Researcher: The target is GcrA, a cell cycle regulator from Streptomyces, or possibly one domain of it. Its site is an arginine-rich surface made largely of loops.

The target sequence: MTDRAAIAKMLRAGATYAEVRAELGVGSDSVTSSVRKEYGIPVVPRPRPHRPAEDTFRLYAQPVDGGHRRWTGPWAGRMPQITLAKKATVSALRVAFRIRTGRDPVGYVRRTCNYPGCVEPGHLADRAERS

The starting minibinder: SEGREFMEEFYEFFLKMLEEPLSEETLEGMIFYFDMKMEEYQEEIDPELDREFEEIYRIMERRLEELRRRQ

This is the structural model for those sequences.
Amino acid sequence: MTDRAAIAKMLRAGATYAEVRAELGVGSDSVTSSVRKEYGIPVVPRPRPHRPAEDTFRLYAQPVDGGHRRWTGPWAGRMPQITLAKKATVSALRVAFRIRTGRDPVGYVRRTCNYPGCVEPGHLADRAERS
Amino acid sequence: SEGREFMEEFYEFFLKMLEEPLSEETLEGMIFYFDMKMEEYQEEIDPELDREFEEIYRIMERRLEELRRRQ
Repeated sequence: MTDRAAIAKMLRAGATYAEVRAELGVGSDSVTSSVRKEYGIPVVPRPRPHRPAEDTFRLYAQPVDGGHRRWTGPWAGRMPQITLAKKATVSALRVAFRIRTGRDPVGYVRRTCNYPGCVEPGHLADRAERS
Repeated sequence: SEGREFMEEFYEFFLKMLEEPLSEETLEGMIFYFDMKMEEYQEEIDPELDREFEEIYRIMERRLEELRRRQ
């Protein structure tokens, strides 16, 4: 059920489309965008930058039995791939490592478990942690 | 397997490259490429091959450190 006035009220208060979806249960951003146009509500830039690599990781790194995570996203050869803006890419293993540690890996990131292709942050070690 | 065969050829390629005089930039590129392929093919690396690759890695690090110290 779509309440266009409620959507407009949230948009005037500076809510993002994601916040409108979460609060009002709107099924798509198309409805919210149409409300913005109808009521003449300007797009207000958010001051806090988004972290798309971590969001993409969470979307595709699905938990499985044994505390592992299976990569359900795209692959570049045998590498689980996260694509960033402007076609830049990064390894999901390196993103997972950064999620756990807050730092970039030293050397290559290796699995410490037996699950083939696992991307669980707690099952990955960089070269510094392996020595 | 095809993955294991690739990694053995990869190992020999790096050994040959390390016989040459190498710039800091080239060594940095070699280490980057090494890390990428080690991550990609890690399931093909048994403990013996891993030990051989670790030795190559130490050689590259030592040469890079020496080049940086001279500057």

Modeller: All structures and outcomes here are computed rather than measured. The binder has 71 residues, and every residue we name with a higher number is the target's.

Researcher: The first trial puts glycine in place of Gln42 and alanine in place of Asp50. Gln42 hydrogen-bonds to the backbone of Val109 and Arg111, while Asp50 bonds to Tyr108 and forms a salt bridge with Arg110. What happens?

Modeller: The modelled interaction gets much weaker, with no reliable pose. Neither replacement has a polar side chain to keep those bonds, which probably explains it.

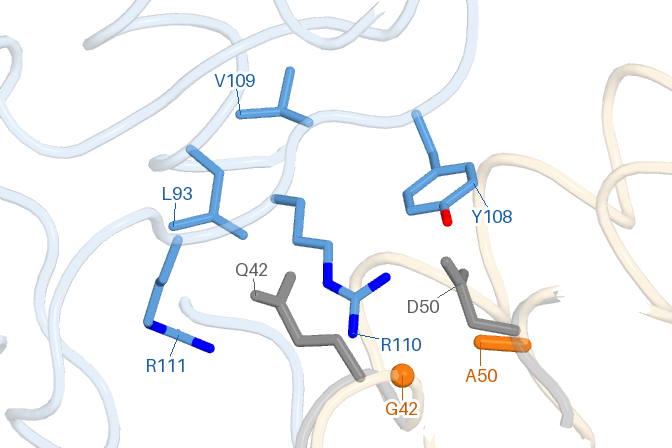
Gly42 and Ala50 overlaid on the earlier pose near Tyr108 to Arg111, with old side chains gray, new ones orange and target residues blue. Here and below, any dashes link polar atoms that lie close in one sampled model; the text counts only contacts that most of the models share.

Researcher: What about leucine in place of Asp50, with tyrosine in place of Glu54, which pairs with Arg127?

Modeller: That is predicted to be strongly deleterious, and the binder's placement becomes uncertain. Uncharged side chains likely suit these arginines poorly.

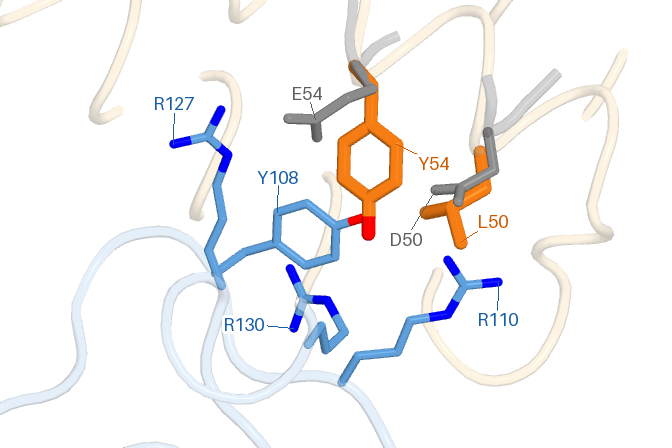
Leu50 and Tyr54 overlaid on the earlier pose near Tyr108, Arg110 and Arg127.

Researcher: Next comes glycine in place of Pro21, a loop residue without steady target contact, and methionine in place of Glu40, which hydrogen-bonds to Arg78's backbone.

Modeller: They are predicted to destabilize the complex greatly. Met40 rests against Arg78 without the hydrogen bond. That loss, or a floppier loop, could be responsible.

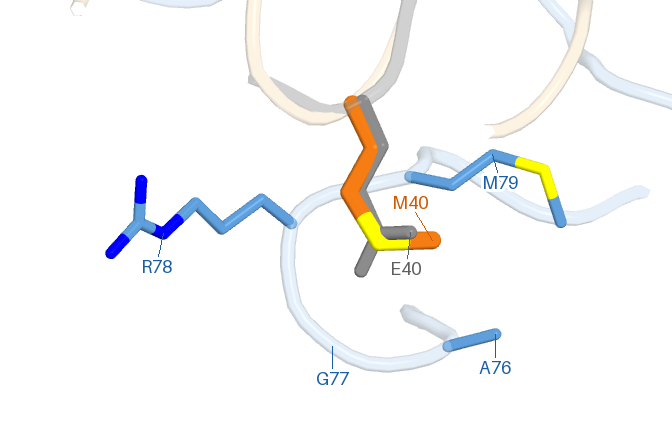
Methionine in place of Glu40, beside Arg78 and Met79.

Researcher: And alanine in place of Asp35, with isoleucine in place of Tyr41? Asp35 lies against Gly107 and Tyr108, and Tyr41 against Arg78.

Modeller: The modelled interaction gets weaker. Ala35 only grazes Arg94 and Tyr108, and Ile41 hardly reaches Arg78, suggesting that the smaller side chains fit too loosely.

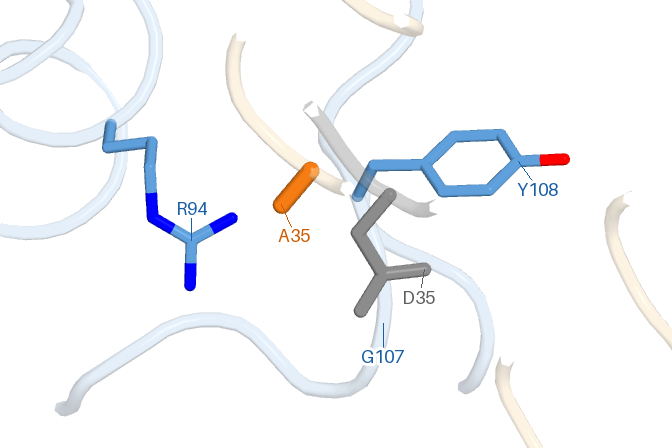
Alanine in place of Asp35, near Arg94, Gly107 and Tyr108.

Researcher: Consider lysine in place of Glu39 and arginine in place of the backbone-bonding Gln42. Glu39 pairs with Arg94 and hydrogen-bonds to Ser91 and Val109's backbone.

Modeller: These mutations are predicted to be highly deleterious, leaving no dependable pose. The target's arginines probably repel the added positive charges.

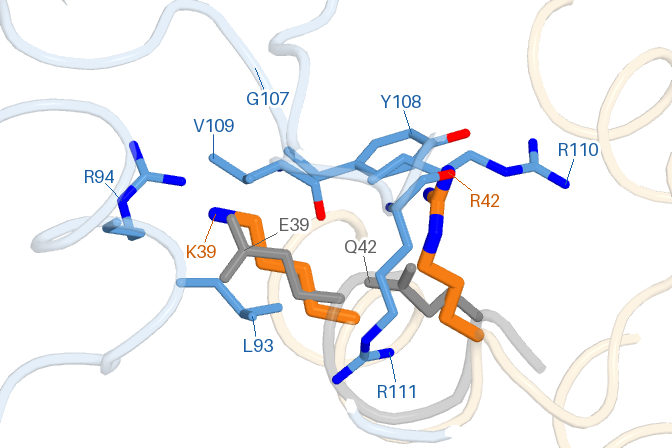
Lys39 and Arg42 overlaid on the earlier pose near Arg94, Val109 and Arg111.

Researcher: What of leucine in place of Phe13, in the first helix with no steady target contact, and asparagine in place of Asp35, beside Gly107 and Tyr108?

Modeller: This is predicted to be beneficial, and becomes the best design so far. Asn35 keeps the packing and hydrogen-bonds to Tyr108's backbone, while Tyr57 gains a bond to Gly107's backbone. An amide can donate a hydrogen bond where aspartate cannot, which may help, though Leu13 could also contribute.

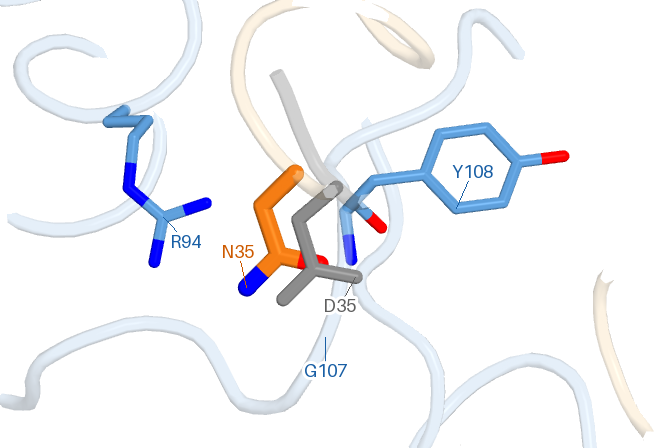
Asparagine in place of Asp35, near Arg94, Gly107 and Tyr108.

Researcher: On that design, take aspartate in place of both Tyr41 and Glu44. The tyrosine leans on Arg78, and the glutamate forms a salt bridge with it.

Modeller: The modelled interaction gets far weaker. Asp41 finds Arg111, Pro116 and Gly117, but Asp44 has no steady partner and Asn35 loses Gly107 and Tyr108. The binder seems to shift, giving up more than it gains.

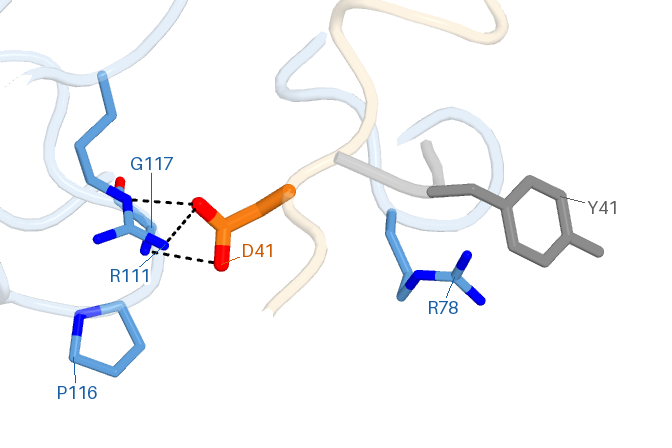
Aspartate in place of Tyr41 near Arg78, Arg111 and Gly117, with the old binder overlaid on the new pose.

Researcher: How about aspartate in place of Glu54 and lysine in place of Glu61? Both glutamates pair with Arg127 from the third helix.

Modeller: Together they are predicted to stabilize the complex, so they join Leu13 and Asn35 in the best design so far. Asp54 keeps Arg127, Lys61 has no steady contact, and Asp50 switches its salt bridge from Arg110 to Arg127. Gln42 gains a backbone bond to Arg110, while Asn35 loses its bond to Tyr108. The shorter acid may seat the helix better, but neither mutation is tested alone.

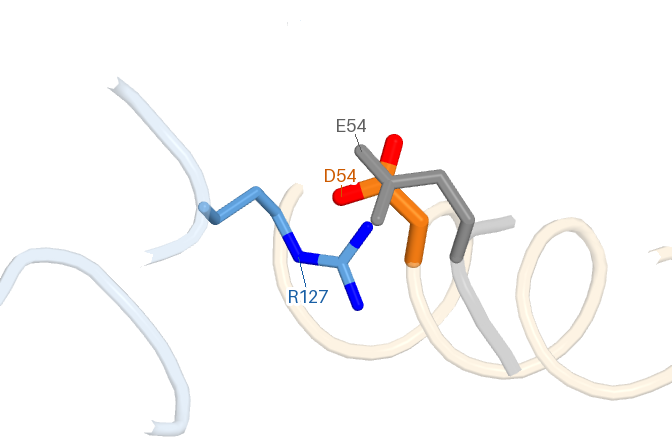
Aspartate in place of Glu54, beside Arg127.

Researcher: Now glycine in place of Asn35 and alanine in place of Glu39. Asn35 touches Gly107 and Tyr108, and Glu39 bonds to Ser91, Arg94 and Val109.

Modeller: The pair is predicted to be severely deleterious, and no trustworthy pose emerges. Losing Glu39's polar network is a likely cause, and glycine may also loosen the second helix.

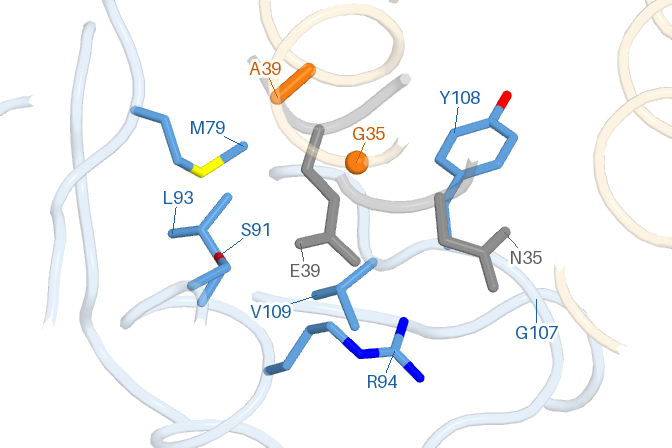
Gly35 and Ala39, with Ser91, Arg94, Tyr108 and Val109.

Researcher: What follows from alanine in place of Gln42 and lysine in place of Ile45? Both original residues make backbone hydrogen bonds with Arg110.

Modeller: A much weaker modelled interaction, with the pose unresolved. Alanine cannot reproduce glutamine's side-chain bonds, and lysine in this loop may be repelled by Arg110.

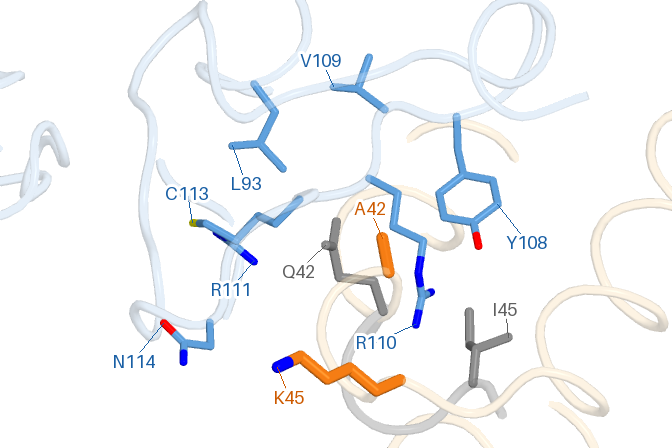
Ala42 and Lys45 overlaid on the earlier pose near Val109, Arg110 and Arg111.

Researcher: Another trial has leucine in place of Gly3, which just brushes Arg78, and proline in place of Asp54, a partner of Arg127.

Modeller: It is predicted to destabilize the complex substantially. Leu3 makes no steady contact. Pro54 still touches Arg127, but neither it nor Asp50 forms a salt bridge there. Proline removes the charge and probably distorts the helix.

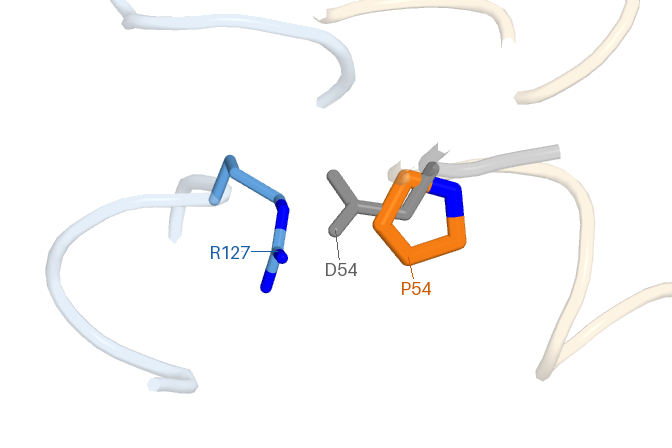
Proline in place of Asp54, beside Arg127.

Researcher: Suppose we have leucine in place of Glu39 and valine in place of Gln42, where both originals bond to Val109's backbone?

Modeller: The modelled interaction weakens sharply, and the binder cannot be placed reliably. Hydrophobic side chains presumably leave the target's polar groups without partners.

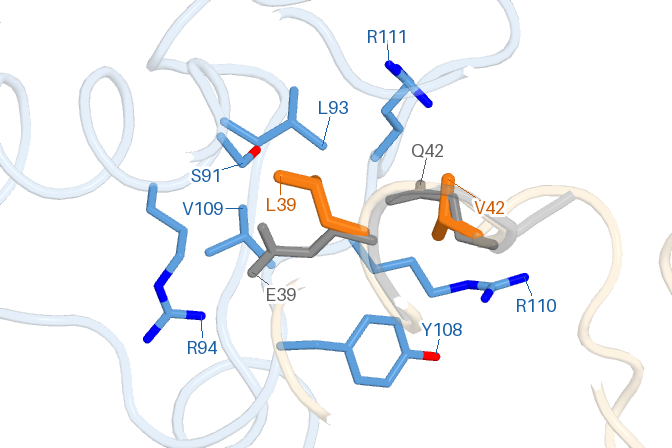
Leu39 and Val42 overlaid on the earlier pose near Ser91, Arg94, Val109 and Arg111.

Researcher: And leucine in place of Met36, which nestles against Met79, Val90 and Ser91, with alanine in place of Glu39, the partner of Arg94?

Modeller: That is predicted to be very deleterious, with no convincing pose. Both trials containing Ala39 end this way, which points toward the missing glutamate without clearing Leu36.

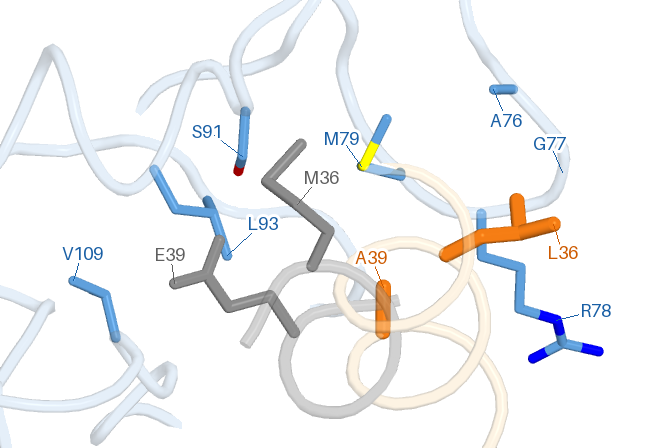
Leu36 and Ala39, with Met79, Ser91, Leu93 and Val109.

Researcher: Then lysine in place of Gln42 and methionine in place of Asp50? Gln42 lies along Val109 to Arg111, and Asp50 bonds to Tyr108 and Arg127.

Modeller: A large destabilization is predicted, and the pose is uncertain. Lysine brings positive charge toward arginines while methionine removes a negative one, so both plausibly hurt.

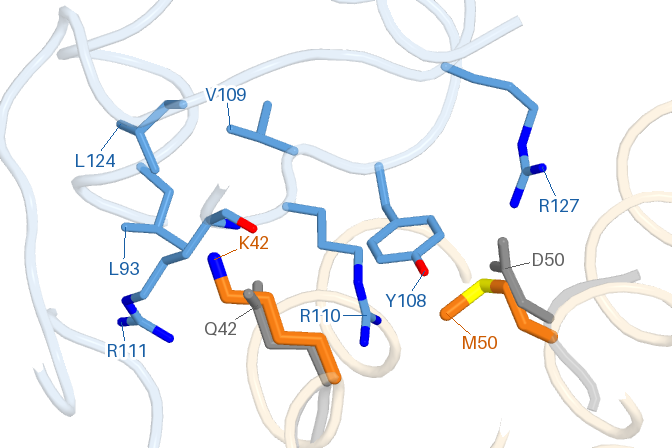
Lys42 and Met50 overlaid on the earlier pose near Tyr108, Arg110, Arg111 and Arg127.

Researcher: Take leucine in place of Phe32, which skims Thr89, and glutamate in place of Asn35, against Gly107 and Tyr108.

Modeller: Here the modelled interaction gets much weaker. Glu35 keeps those neighbours, but Leu32 has no steady contact, Met36 leaves Val90 and Ser91, and Glu39 leaves Leu93. Despite gains elsewhere, the second helix may sit less snugly.

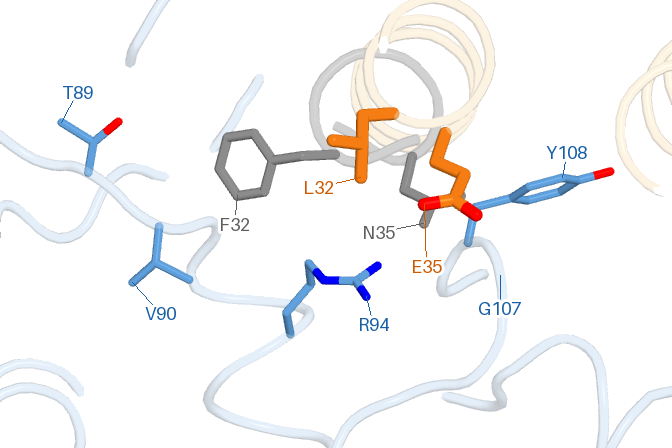
Leu32 and Glu35, with Thr89, Val90, Gly107 and Tyr108.

Researcher: What about tyrosine in place of Met36 and phenylalanine in place of Glu39? Both originals contact Ser91, with Met36 also on Met79 and Glu39 on Arg94.

Modeller: They are predicted to be strongly deleterious, and no reliable pose remains. The rings may crowd this patch, and phenylalanine cannot replace glutamate's bonds.

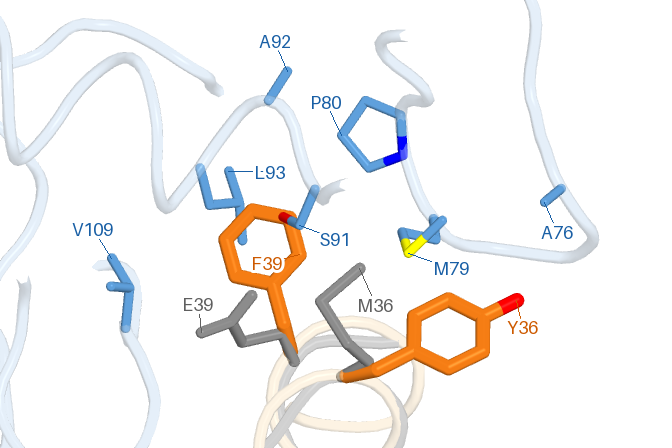
Tyr36 and Phe39 overlaid on the earlier pose near Met79, Ser91 and Val109.

Researcher: Next is valine in place of Gly3, at the edge of Arg78, and glutamate in place of Asp54, which pairs with Arg127.

Modeller: The complex is predicted to be greatly destabilized. Yet Val3 still grazes Arg78, Glu54 keeps the salt bridge, and only Glu39's packing against Leu93 disappears. The contacts do not explain so large a change.

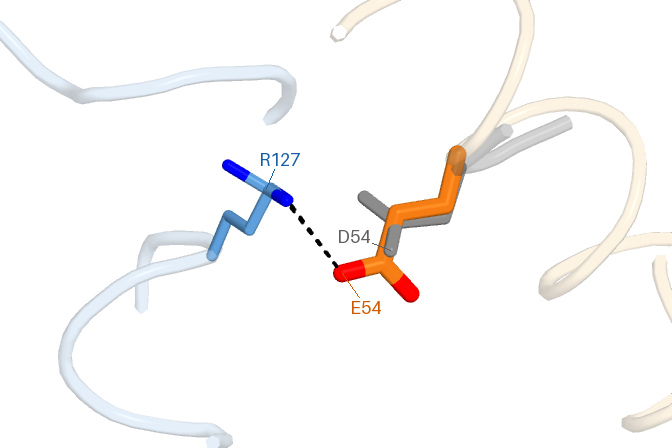
Glutamate in place of Asp54, beside Arg127.

Researcher: And tyrosine in place of Met38, which rests on Tyr108, with leucine in place of Ile45, whose backbone bonds to Arg110?

Modeller: The modelled interaction becomes far weaker. Tyr38 touches Tyr108 and Arg110, but Leu45 has no steady contact, and Met36 loses Met79, Val90 and Ser91. The larger ring may tilt the helix away from that patch.

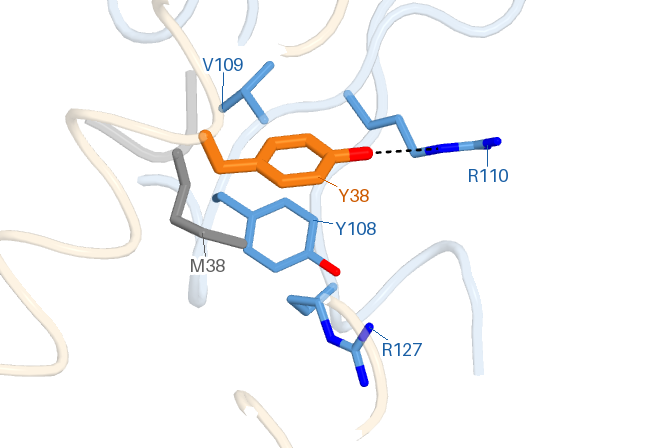
Tyrosine in place of Met38, near Tyr108, Arg110 and Arg127.

Researcher: Which design is best overall?

Modeller: The one carrying Leu13, Asn35, Asp54 and Lys61, whose modelled interaction is much stronger than the starting design's.

Its sequence: SEGREFMEEFYELFLKMLEEPLSEETLEGMIFYFNMKMEEYQEEIDPELDREFDEIYRIMKRRLEELRRRQ

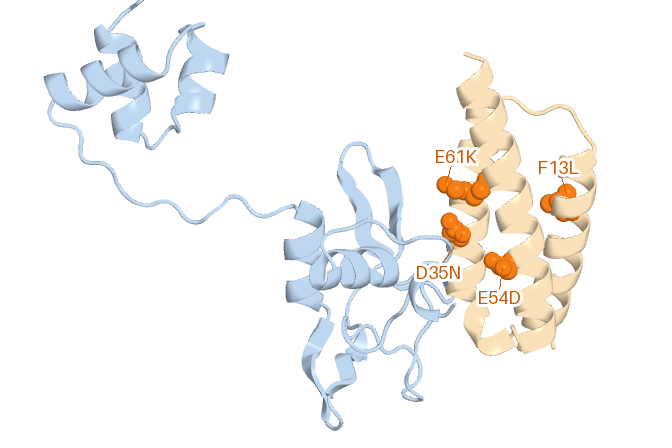
The whole final complex, with the target pale blue, the binder pale orange and side chains that differ from the start as orange spheres.

Researcher: What does this target want from a binder?

Modeller: Mutations come in pairs here, so individual roles are inferred. The predictions favor a polar centre on the second helix: glutamate at 39 for Ser91, Arg94 and Val109, and glutamine at 42 for the backbone of Val109 and Arg111. Around it they favor a small neutral amide at 35, methionines at 36 and 38 for packing, Glu40, Tyr41 and Glu44 around Arg78, and Ile45's backbone against Arg110. On the third helix they favor short acids at 50 and 54 facing Arg127, with Tyr57 against Gly107.

They argue against small, hydrophobic or positive replacements at 39 and 42, uncharged residues at 50 and 54, proline within a contacting helix, and new contacts that come at the expense of the packing at 35 and 36.